A single phenylalanine stands out in the binding site of this HTH-type transcriptional regulator from Corynebacterium vitaeruminis. It shares a helix with two valines, while the rest of the site is largely polar and rich in positive charge.

Target sequence: MMETQTTPTNRHPNPATVTDSPLPAAFSFNEQDEALPLQDLLGLFHALDSQIRIHIIDLLSQRDHYVFELVEILGSSQPLVSQHLRVLKNSGLIDSSRVGRQVTYRLAQPEVLPLIATARNILRSINEQRKEV

Starting minibinder, 84 residues: GKSAEELLKEYRDLLKEALAKGRDFYDAALEEMDKIRKKVEEKVKSPEIVRSLVPGEPDDEDFEEEIEIDIEAVDEAIEEVKKQ

Predicted complex (target, then binder):
């Protein structure tokens, strides 16, 4: 019987090596993904690259705040706080509403919180590796 | 120095000029507006007068409407100060 059991199928390389952990497919570059361009992802991380902006996110994770409350809690000038609020709002992470004459802010994307938590876990892993030296 | 009423009228003038000149003028005036609010707060009994004037970050689309609301708030603050 000349049954060819040799199927020259390069079906997939053997992915089962326990030492190979490729990045999730969500990190694959996709030039056709115009809904989520890489520059928007970089903009999101830029918005988080600030101690004051992380503090604002933390405050808004607890409750909505009037802008005057943020100014008072942060102990910063209103123009500086306004600058940081603009960066966060342009990134889509926070939103504002007028309540009477006062302006209130809210966390518009609460999923940023597990992102930050994951980043902190990465830092813990890095710091544990440094202690082993 | 200047009375709370005089300071609030200067504040209103800055907002009216921002309405005429646009966002670049408004952004440049924020520091002076903050200084004026602090001086008014030192002269009034109720911090609510000043807290109602603390601006948010208006979107470009809503800029003129938001400044007009702020001017109305200042006009009401002026009337409130006259009662004290």
């Amino acid at each position: 019987m000349m049954e060819t059991q040799t199927t020259p199928t390069n079906r997939h390389p053997n992915p089962a090596t326990v030492t190979d952990s490729p990045l999730p497919a969500a990190f694959s570059f996709n030039e056709q993904d115009e809904a989520l361009p890489l520059q928007d992802l970089l903009g999101l991380f830029h918005a988080l690259d600030s101690q004051i902006r992380i503090h604002i996110i933390d405050l808004l994770s607890q409750r909505d705040h009037y802008v005057f409350e943020l100014v008072e809690i942060l102990g910063s000038s209103q123009p500086l706080v306004s600058q940081h609020l603009r960066v966060l709002k342009n990134s889509g992470l926070i939103d504002s509403s007028r309540v009477g004459r006062q302006v209130t802010y809210r966390l518009a994307q609460p999923e940023v919180l597990p992102l930050i938590a994951t980043a902190r876990n990465i830092l813990r892993s890095i710091n544990e590796q440094r202690k082993e030296v | 120095g200047k009375s709370a009423e005089e300071l609030l009228k200067e504040y209103r003038d800055l907002l009216k000029e921002a309405l005429a000149k646009g966002r670049d003028f408004y952004d440049a005036a924020l520091e002076e507006m903050d200084k004026i609010r602090k001086k008014v707060e030192e002269k009034v009994k109720s911090p609510e007068i000043v807290r109602s004037l603390v601006p948010g970050e208006p979107d470009d689309e809503d800029f003129e409407e938001e400044i007009e609301i702020d001017i109305e708030a200042v006009d009401e603050a002026i009337e409130e100060v006259k009662k004290q």

All structures and binding effects described here are inferred by computation, not observed.

In the starting model, binder helix 2 lies against target Q78, P79 and R86, and helix 3 reaches the phenylalanine, F68. The following loop runs past target V67, Y105 and K89, and helix 4 meets target R98 and R101. Each candidate makes swaps in the reference, the best binder so far, and is compared with it.

## Candidate 1: L30M/R51L/I69E

Binder L30 rests on target P79, I69 lies against target R98, and R51 touches target F68 while pairing with target E72. In terms of predicted binding, these swaps are a large step backward. No reliable pose emerges, so the loss cannot be traced to a particular contact.

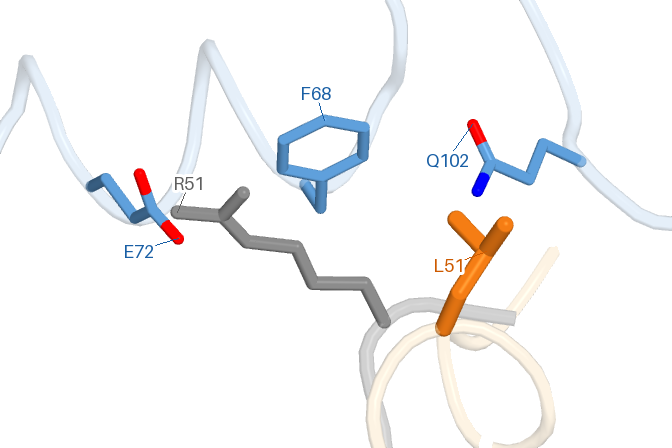
R51L is laid onto the reference pose near target F68, E72 and Q102, with the old side chain gray, the new one orange and target residues blue. These views use one predicted model apiece and draw its polar contacts as dashes; the discussion ignores those that don't recur across predictions.

## Candidate 2: L30M/E57D/A73N

Binder L30 touches target P79, and A73 touches target R101. In the loop, E57 bonds to target S82 and R86, with backbone hydrogen bonds to K89 and Y105. The modelled interface after these swaps is plausibly more stable, and this becomes the reference.

The shorter D57 gives up target S82 but keeps its other partners. M30 reaches S82 as well as P79, which binder E31 now also touches, and N73 hydrogen bonds to the backbone of target R101. Added packing and polar bonding may both help, but no swap is isolated.

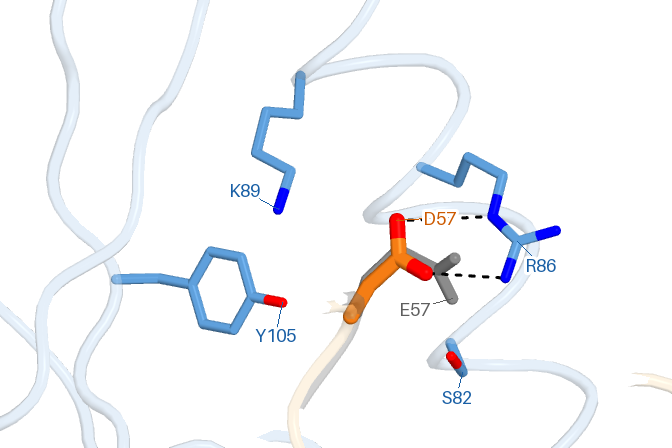
E57D is shown with target S82, R86, K89 and Y105.

## Candidate 3: R51E/S52F/G56P

Binder R51 contacts target F68 and E72, S52 grazes target Q102, and G56 lightly brushes target V67, V103 and Y105. Owing to these swaps, the complex is predicted to weaken sharply. The binder finds no dependable placement. Glutamate may repel target E72, and proline may restrict the loop.

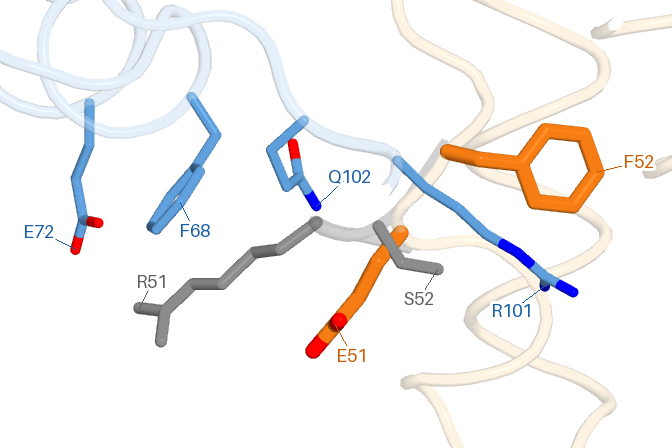
R51E/S52F is shown with target F68, E72, R101 and Q102.

## Candidate 4: R51L/G56F/D70S

Binder R51 and D70 form salt bridges with target E72 and R98, respectively, while G56 makes only glancing contact. Relative to the reference, these swaps make the predicted interaction much weaker. The pose is uncertain, but lost charge pairs or crowding at the former glycine could be responsible.

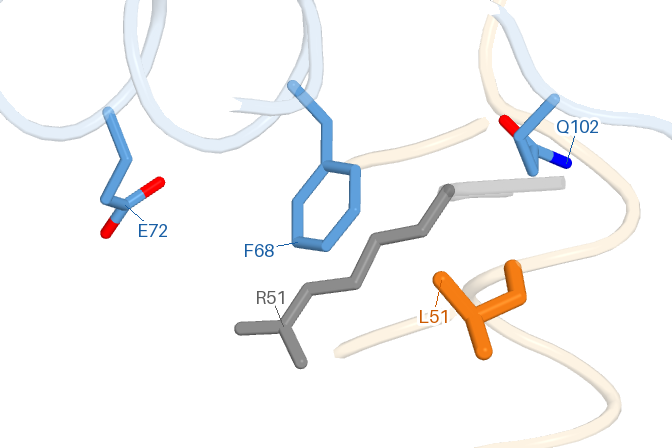
R51L appears beside target F68, E72 and Q102.

## Candidate 5: D34E/R37K/R51K

Binder D34 touches target P79, R37 hydrogen bonds to target Q78, and R51 contacts target F68 and E72. The variant shows far poorer predicted binding, with no trustworthy pose. Since every charge is preserved, side chain length or shape probably matters at one or more of these positions.

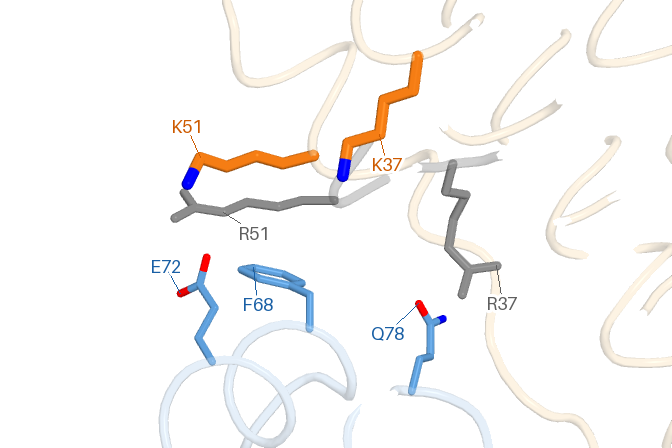
R37K/R51K is shown with target F68, E72 and Q78.

## Candidate 6: E31F/R37N/E72I

Binder E31 and R37 meet target P79 and Q78, and the binder's own E72 pairs with target R101. In terms of computed binding, this set falls far behind the reference. Its contacts cannot be assigned, though asparagine may be too short to reach Q78, and isoleucine cannot form a salt bridge.

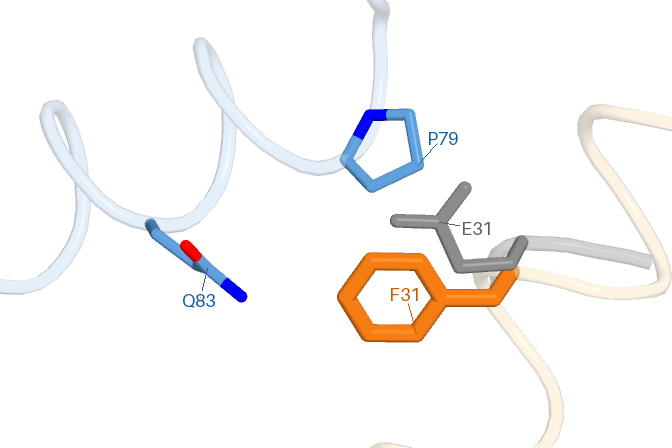
E31F appears beside target P79 and Q83.

## Candidate 7: D34I

Binder D34, in helix 2, lies against target P79. The interface after D34I is predicted to be much less stable, and no clear pose results. The old contact alone does not explain this. The position may need a small polar group, even beside a nonpolar proline ring.

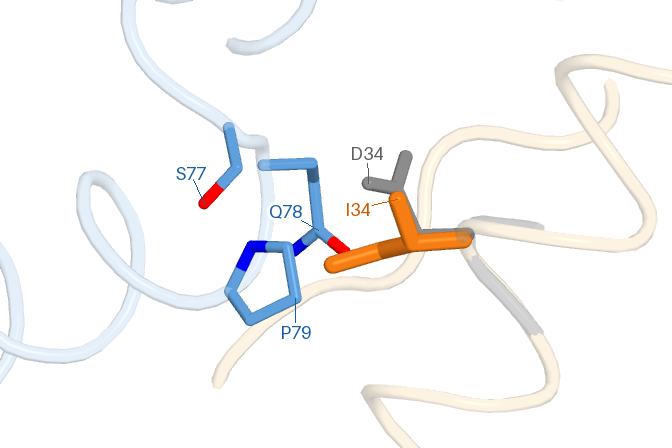
D34I is laid onto the reference pose near target S77, Q78 and P79.

## Candidate 8: D59W

Binder D59, in the loop, forms a salt bridge with target K89. With D59W, the modelled complex weakens greatly and has no settled geometry. Tryptophan both removes the charge that complements the lysine and adds considerable bulk, and either could account for the loss.

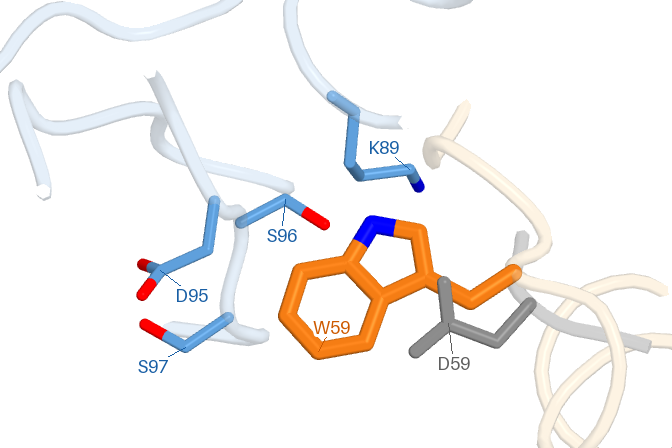
D59W is laid onto the reference pose near target K89, D95, S96 and S97.

## Candidate 9: D27Q/E31S/R51A

Binder D27 pairs with target R86, E31 touches target P79, and R51 meets target F68 and E72. These swaps make the expected interaction far weaker than in the reference. No reliable pose is found, and the removal of two salt bridges is one possible cause.

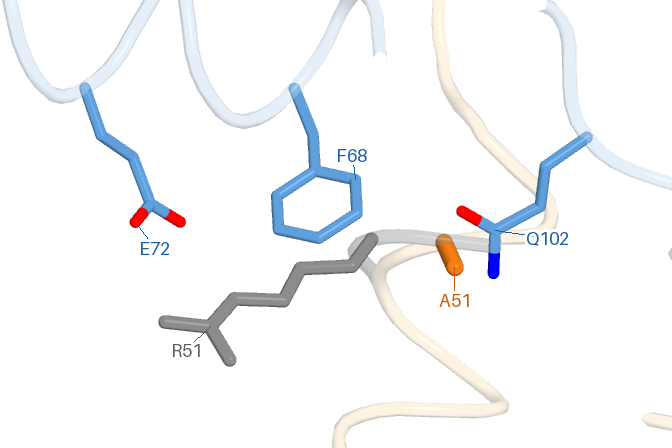
R51A is laid onto the reference pose near target F68, E72 and Q102.

## Candidate 10: D57N

Binder D57 has a salt bridge to target R86 and backbone hydrogen bonds to target K89 and Y105. The D57N variant shows much poorer computed binding. N57 hydrogen bonds to target R86, Y105 and the backbone of S82, but the salt bridge and K89 bond disappear. Because asparagine nearly matches aspartate in shape, the negative charge is probably what matters.

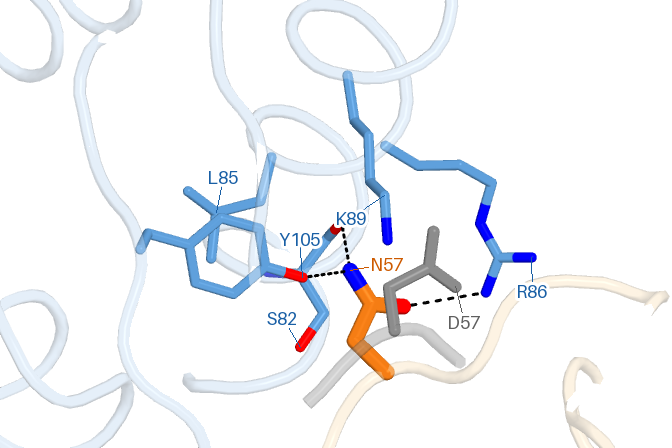
D57N is shown with target S82, R86, K89 and Y105.

## Candidate 11: D27Q/E31W/P58L

Binder D27 pairs with target R86, E31 rests on target P79, and P58 grazes target K89. For predicted binding, this combination is a major setback, leaving the pose unresolved. Lost charge, tryptophan's bulk or a looser loop could each contribute.

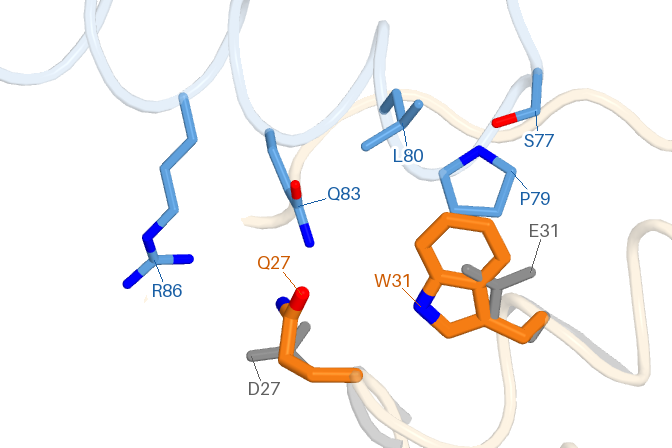
D27Q/E31W is shown with target P79, Q83 and R86.

## Candidate 12: D34N/I69V/E72V

Binder D34 touches target P79, I69 lies along target R98, and binder E72 pairs with target R101. The modelled interface after these swaps is plausibly far less stable. No dependable structure is available to distinguish the removal of two acids from the trimming of I69.

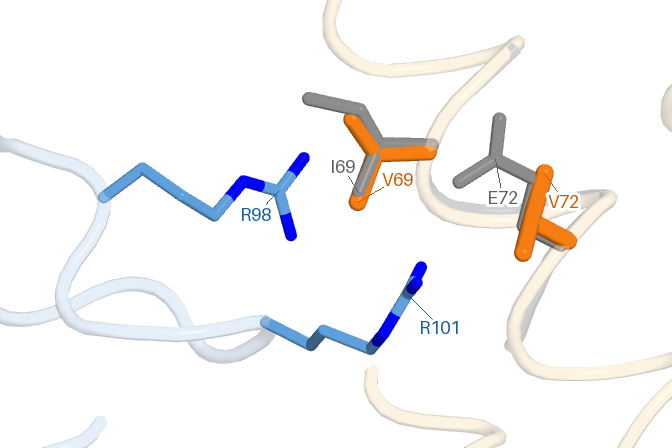
I69V/E72V is laid onto the reference pose near target R98 and R101.

## Candidate 13: D27M

Binder D27, in helix 2, forms a salt bridge with target R86. Owing to D27M, the complex is expected to weaken. M27 only brushes the arginine. An acid probably suits this position because it complements R86, which also has the like charge of binder R23 nearby.

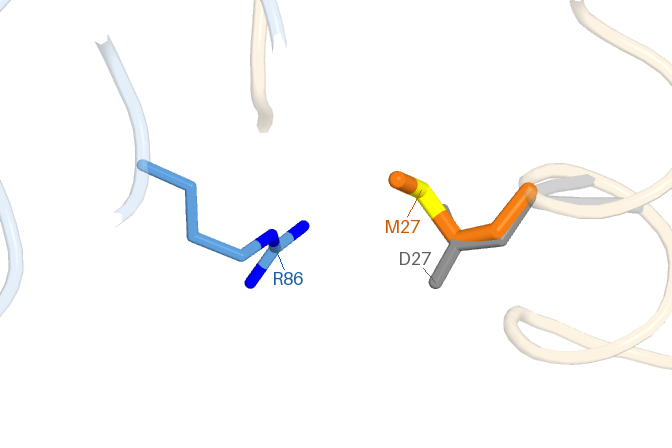
D27M appears beside target R86.

## Candidate 14: I69D

Binder I69, in helix 4, rests against target R98. Relative to the reference, I69D makes the predicted interaction much weaker, with no credible pose. An acid near an arginine is not automatically useful. Isoleucine may cover the hydrocarbon part of R98, whereas aspartate adds charge among the already acidic binder E66 and D70.

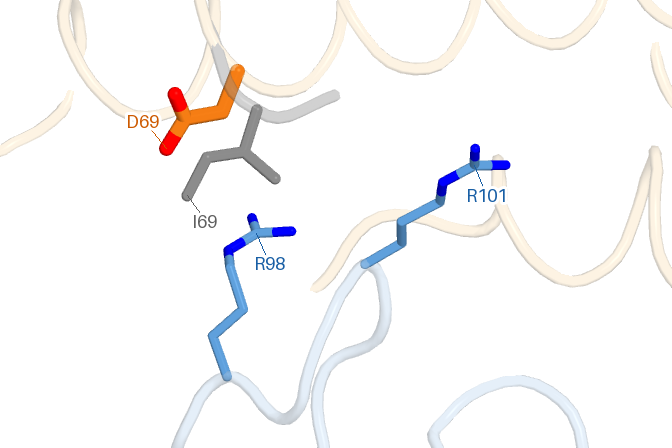
I69D is shown with target R98 and R101.

## Candidate 15: R23Y/M30H/G56W

Binder R23 sits near target R86, M30 touches target P79 and S82, and G56 skims the target surface. The variant shows far poorer modelled binding and cannot be placed reliably. Proline, phenylalanine and tryptophan at position 56 all accompany large losses, suggesting limited room or a need for glycine's flexibility, although none is tested alone.

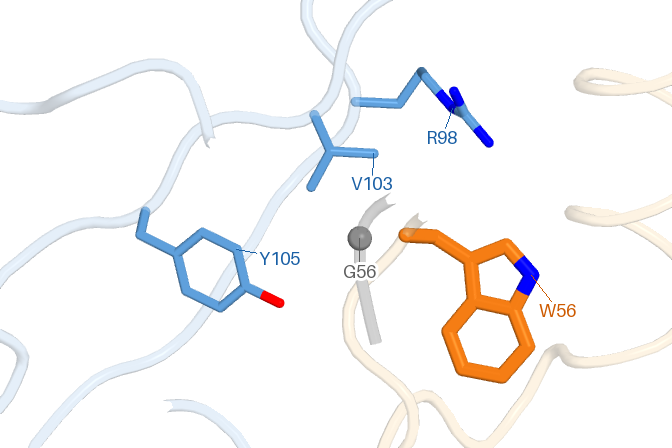
G56W is laid onto the reference pose near target R98, V103 and Y105.

## Candidate 16: V54Y

Binder V54, in the loop, contacts target V67 and F68. In terms of predicted binding, V54Y is an improvement, and it joins the reference.

Y54 keeps both contacts and extends to target V71 and Q78. Binder P55 exchanges its packing against Q78 for a backbone hydrogen bond, while R51 loses its salt bridge to target E72. The larger ring probably covers the nonpolar patch well enough to outweigh that loss.

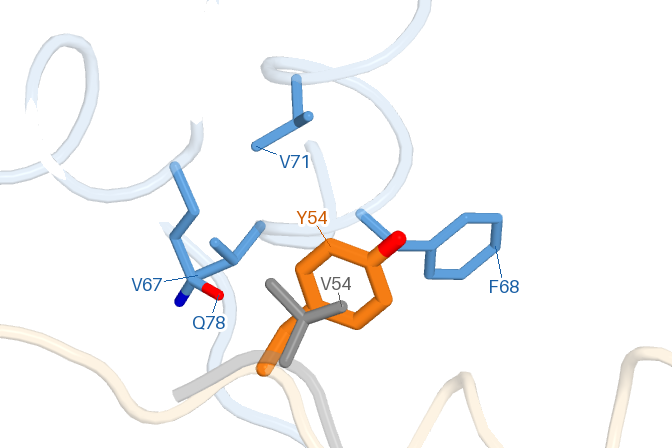
V54Y is shown with target V67, F68, V71 and Q78.

## Candidate 17: R51A/P55T/E76R

Binder R51 touches target F68, P55 has a backbone hydrogen bond to target Q78, and E76 pairs with target R101. The interface after these swaps is computed to be much less stable.

A51 still touches F68, but T55 loses the Q78 bond and R76 puts a positive charge beside R101. Hydrogen bonds from binder D57 to target K89 and from binder N73 to R101 also vanish. Charge repulsion is a likely contributor.

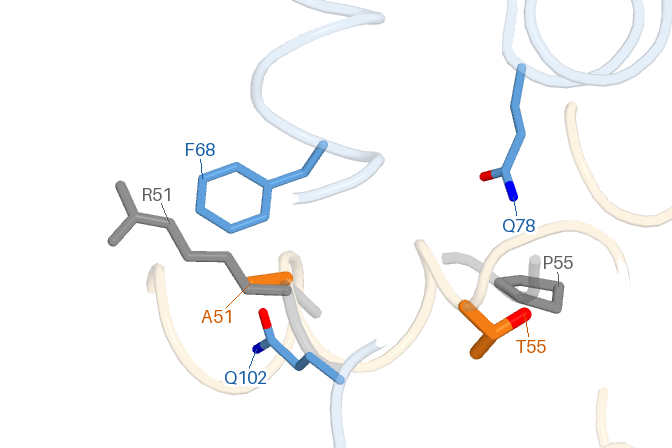
R51A/P55T is shown with target F68, Q78 and Q102.

## Candidate 18: P55L/D60E/E66N

Binder P55 bonds to target Q78, D60 has no lasting target contact, and E66 holds target R98 by a salt bridge and a backbone hydrogen bond. With these swaps, the predicted complex strengthens, and all three enter the reference.

N66 keeps the backbone bond and replaces the salt bridge with a hydrogen bond. L55 only grazes target V67 and Q78, binder Y54 leaves Q78, and E60 has no steady partner. Binder D57 gains a salt bridge to target K89, so the loop may sit more favorably, but the swapped residues' own contacts do not explain the gain.

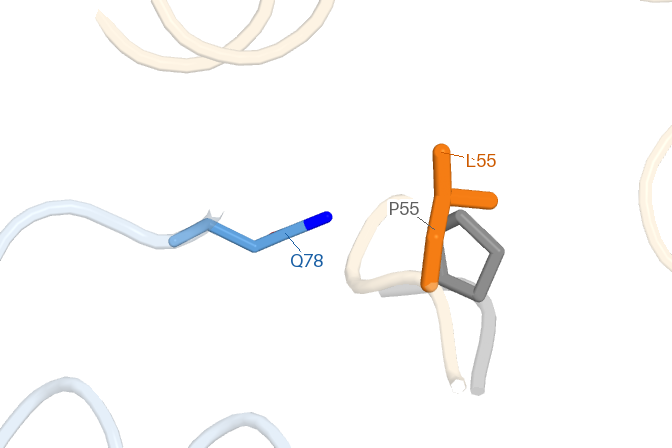
P55L appears beside target Q78.

## Candidate 19: R51K/Y54Q/L55T

Binder R51 touches target F68, Y54 covers target V67, F68 and V71, and L55 makes only light contact. Relative to the reference, these swaps make the computed interaction far weaker.

K51 and Q54 still touch F68, and both Q54 and T55 hydrogen bond to target Q78. Binder R37 gains packing against Q78 as M30 and D34 lose it, and D57 loses its backbone bond to target K89. Position 54 no longer covers either valine, and the new polar bonds probably cannot compensate.

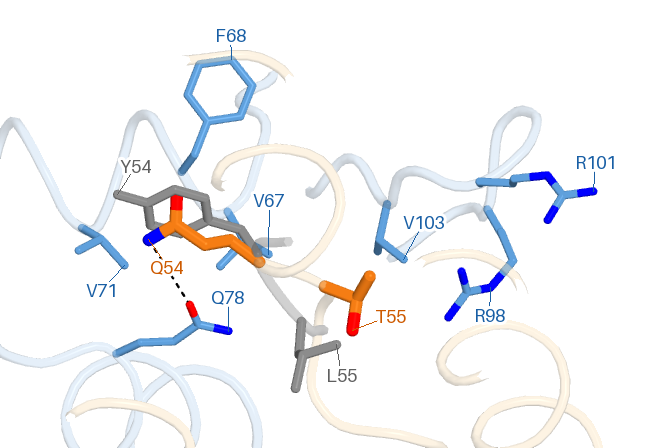
Y54Q/L55T is shown with target V67, F68, V71 and Q78.

## What the target wants from a binder

Candidate 18 is the best design, with far better predicted binding than the start and a confidently modelled interface. It carries L30M/V54Y/P55L/E57D/D60E/E66N/A73N.

Final sequence: GKSAEELLKEYRDLLKEALAKGRDFYDAAMEEMDKIRKKVEEKVKSPEIVRSLYLGDPDEEDFEENIEIDIENVDEAIEEVKKQ

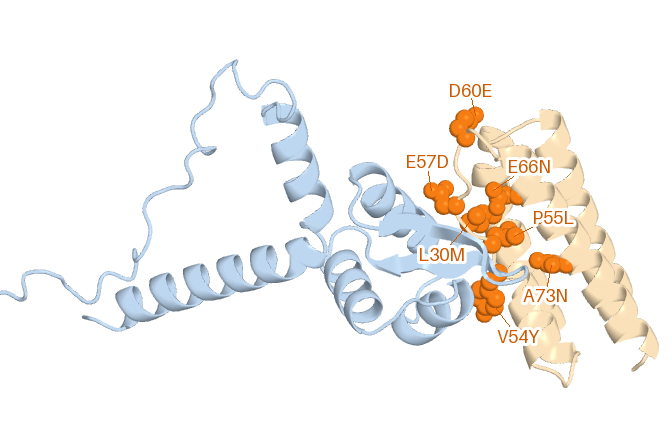
The final complex has the target in pale blue and the binder in pale orange, with side chains that differ from the start as orange spheres.

The predictions favor a large aromatic side chain at binder position 54, covering target V67, F68 and V71, and acids at positions 27, 57 and 59, facing target R86 and K89. They also favor aspartate at 34, beside target Q78 and P79, and a nonpolar isoleucine at 69, against target R98. Each of these preferences has support from a single swap.

Other preferences rest on combined swaps and are less certain. The best model places binder M30 against target Q78 and P79, keeps R51 on target F68 and retains glycine at 56. Helix 4 supplies amides and acids: N66 and D70 for target R98, and E72, N73 and E76 for target R101.

The predictions argue against neutralizing the acids that face target R86 and K89, putting isoleucine at 34 or placing an acid at 69. More tentatively, they disfavor replacing R51, adding bulk at 56, exchanging the ring at 54 for a flexible polar chain, and bringing positive charge near target R101.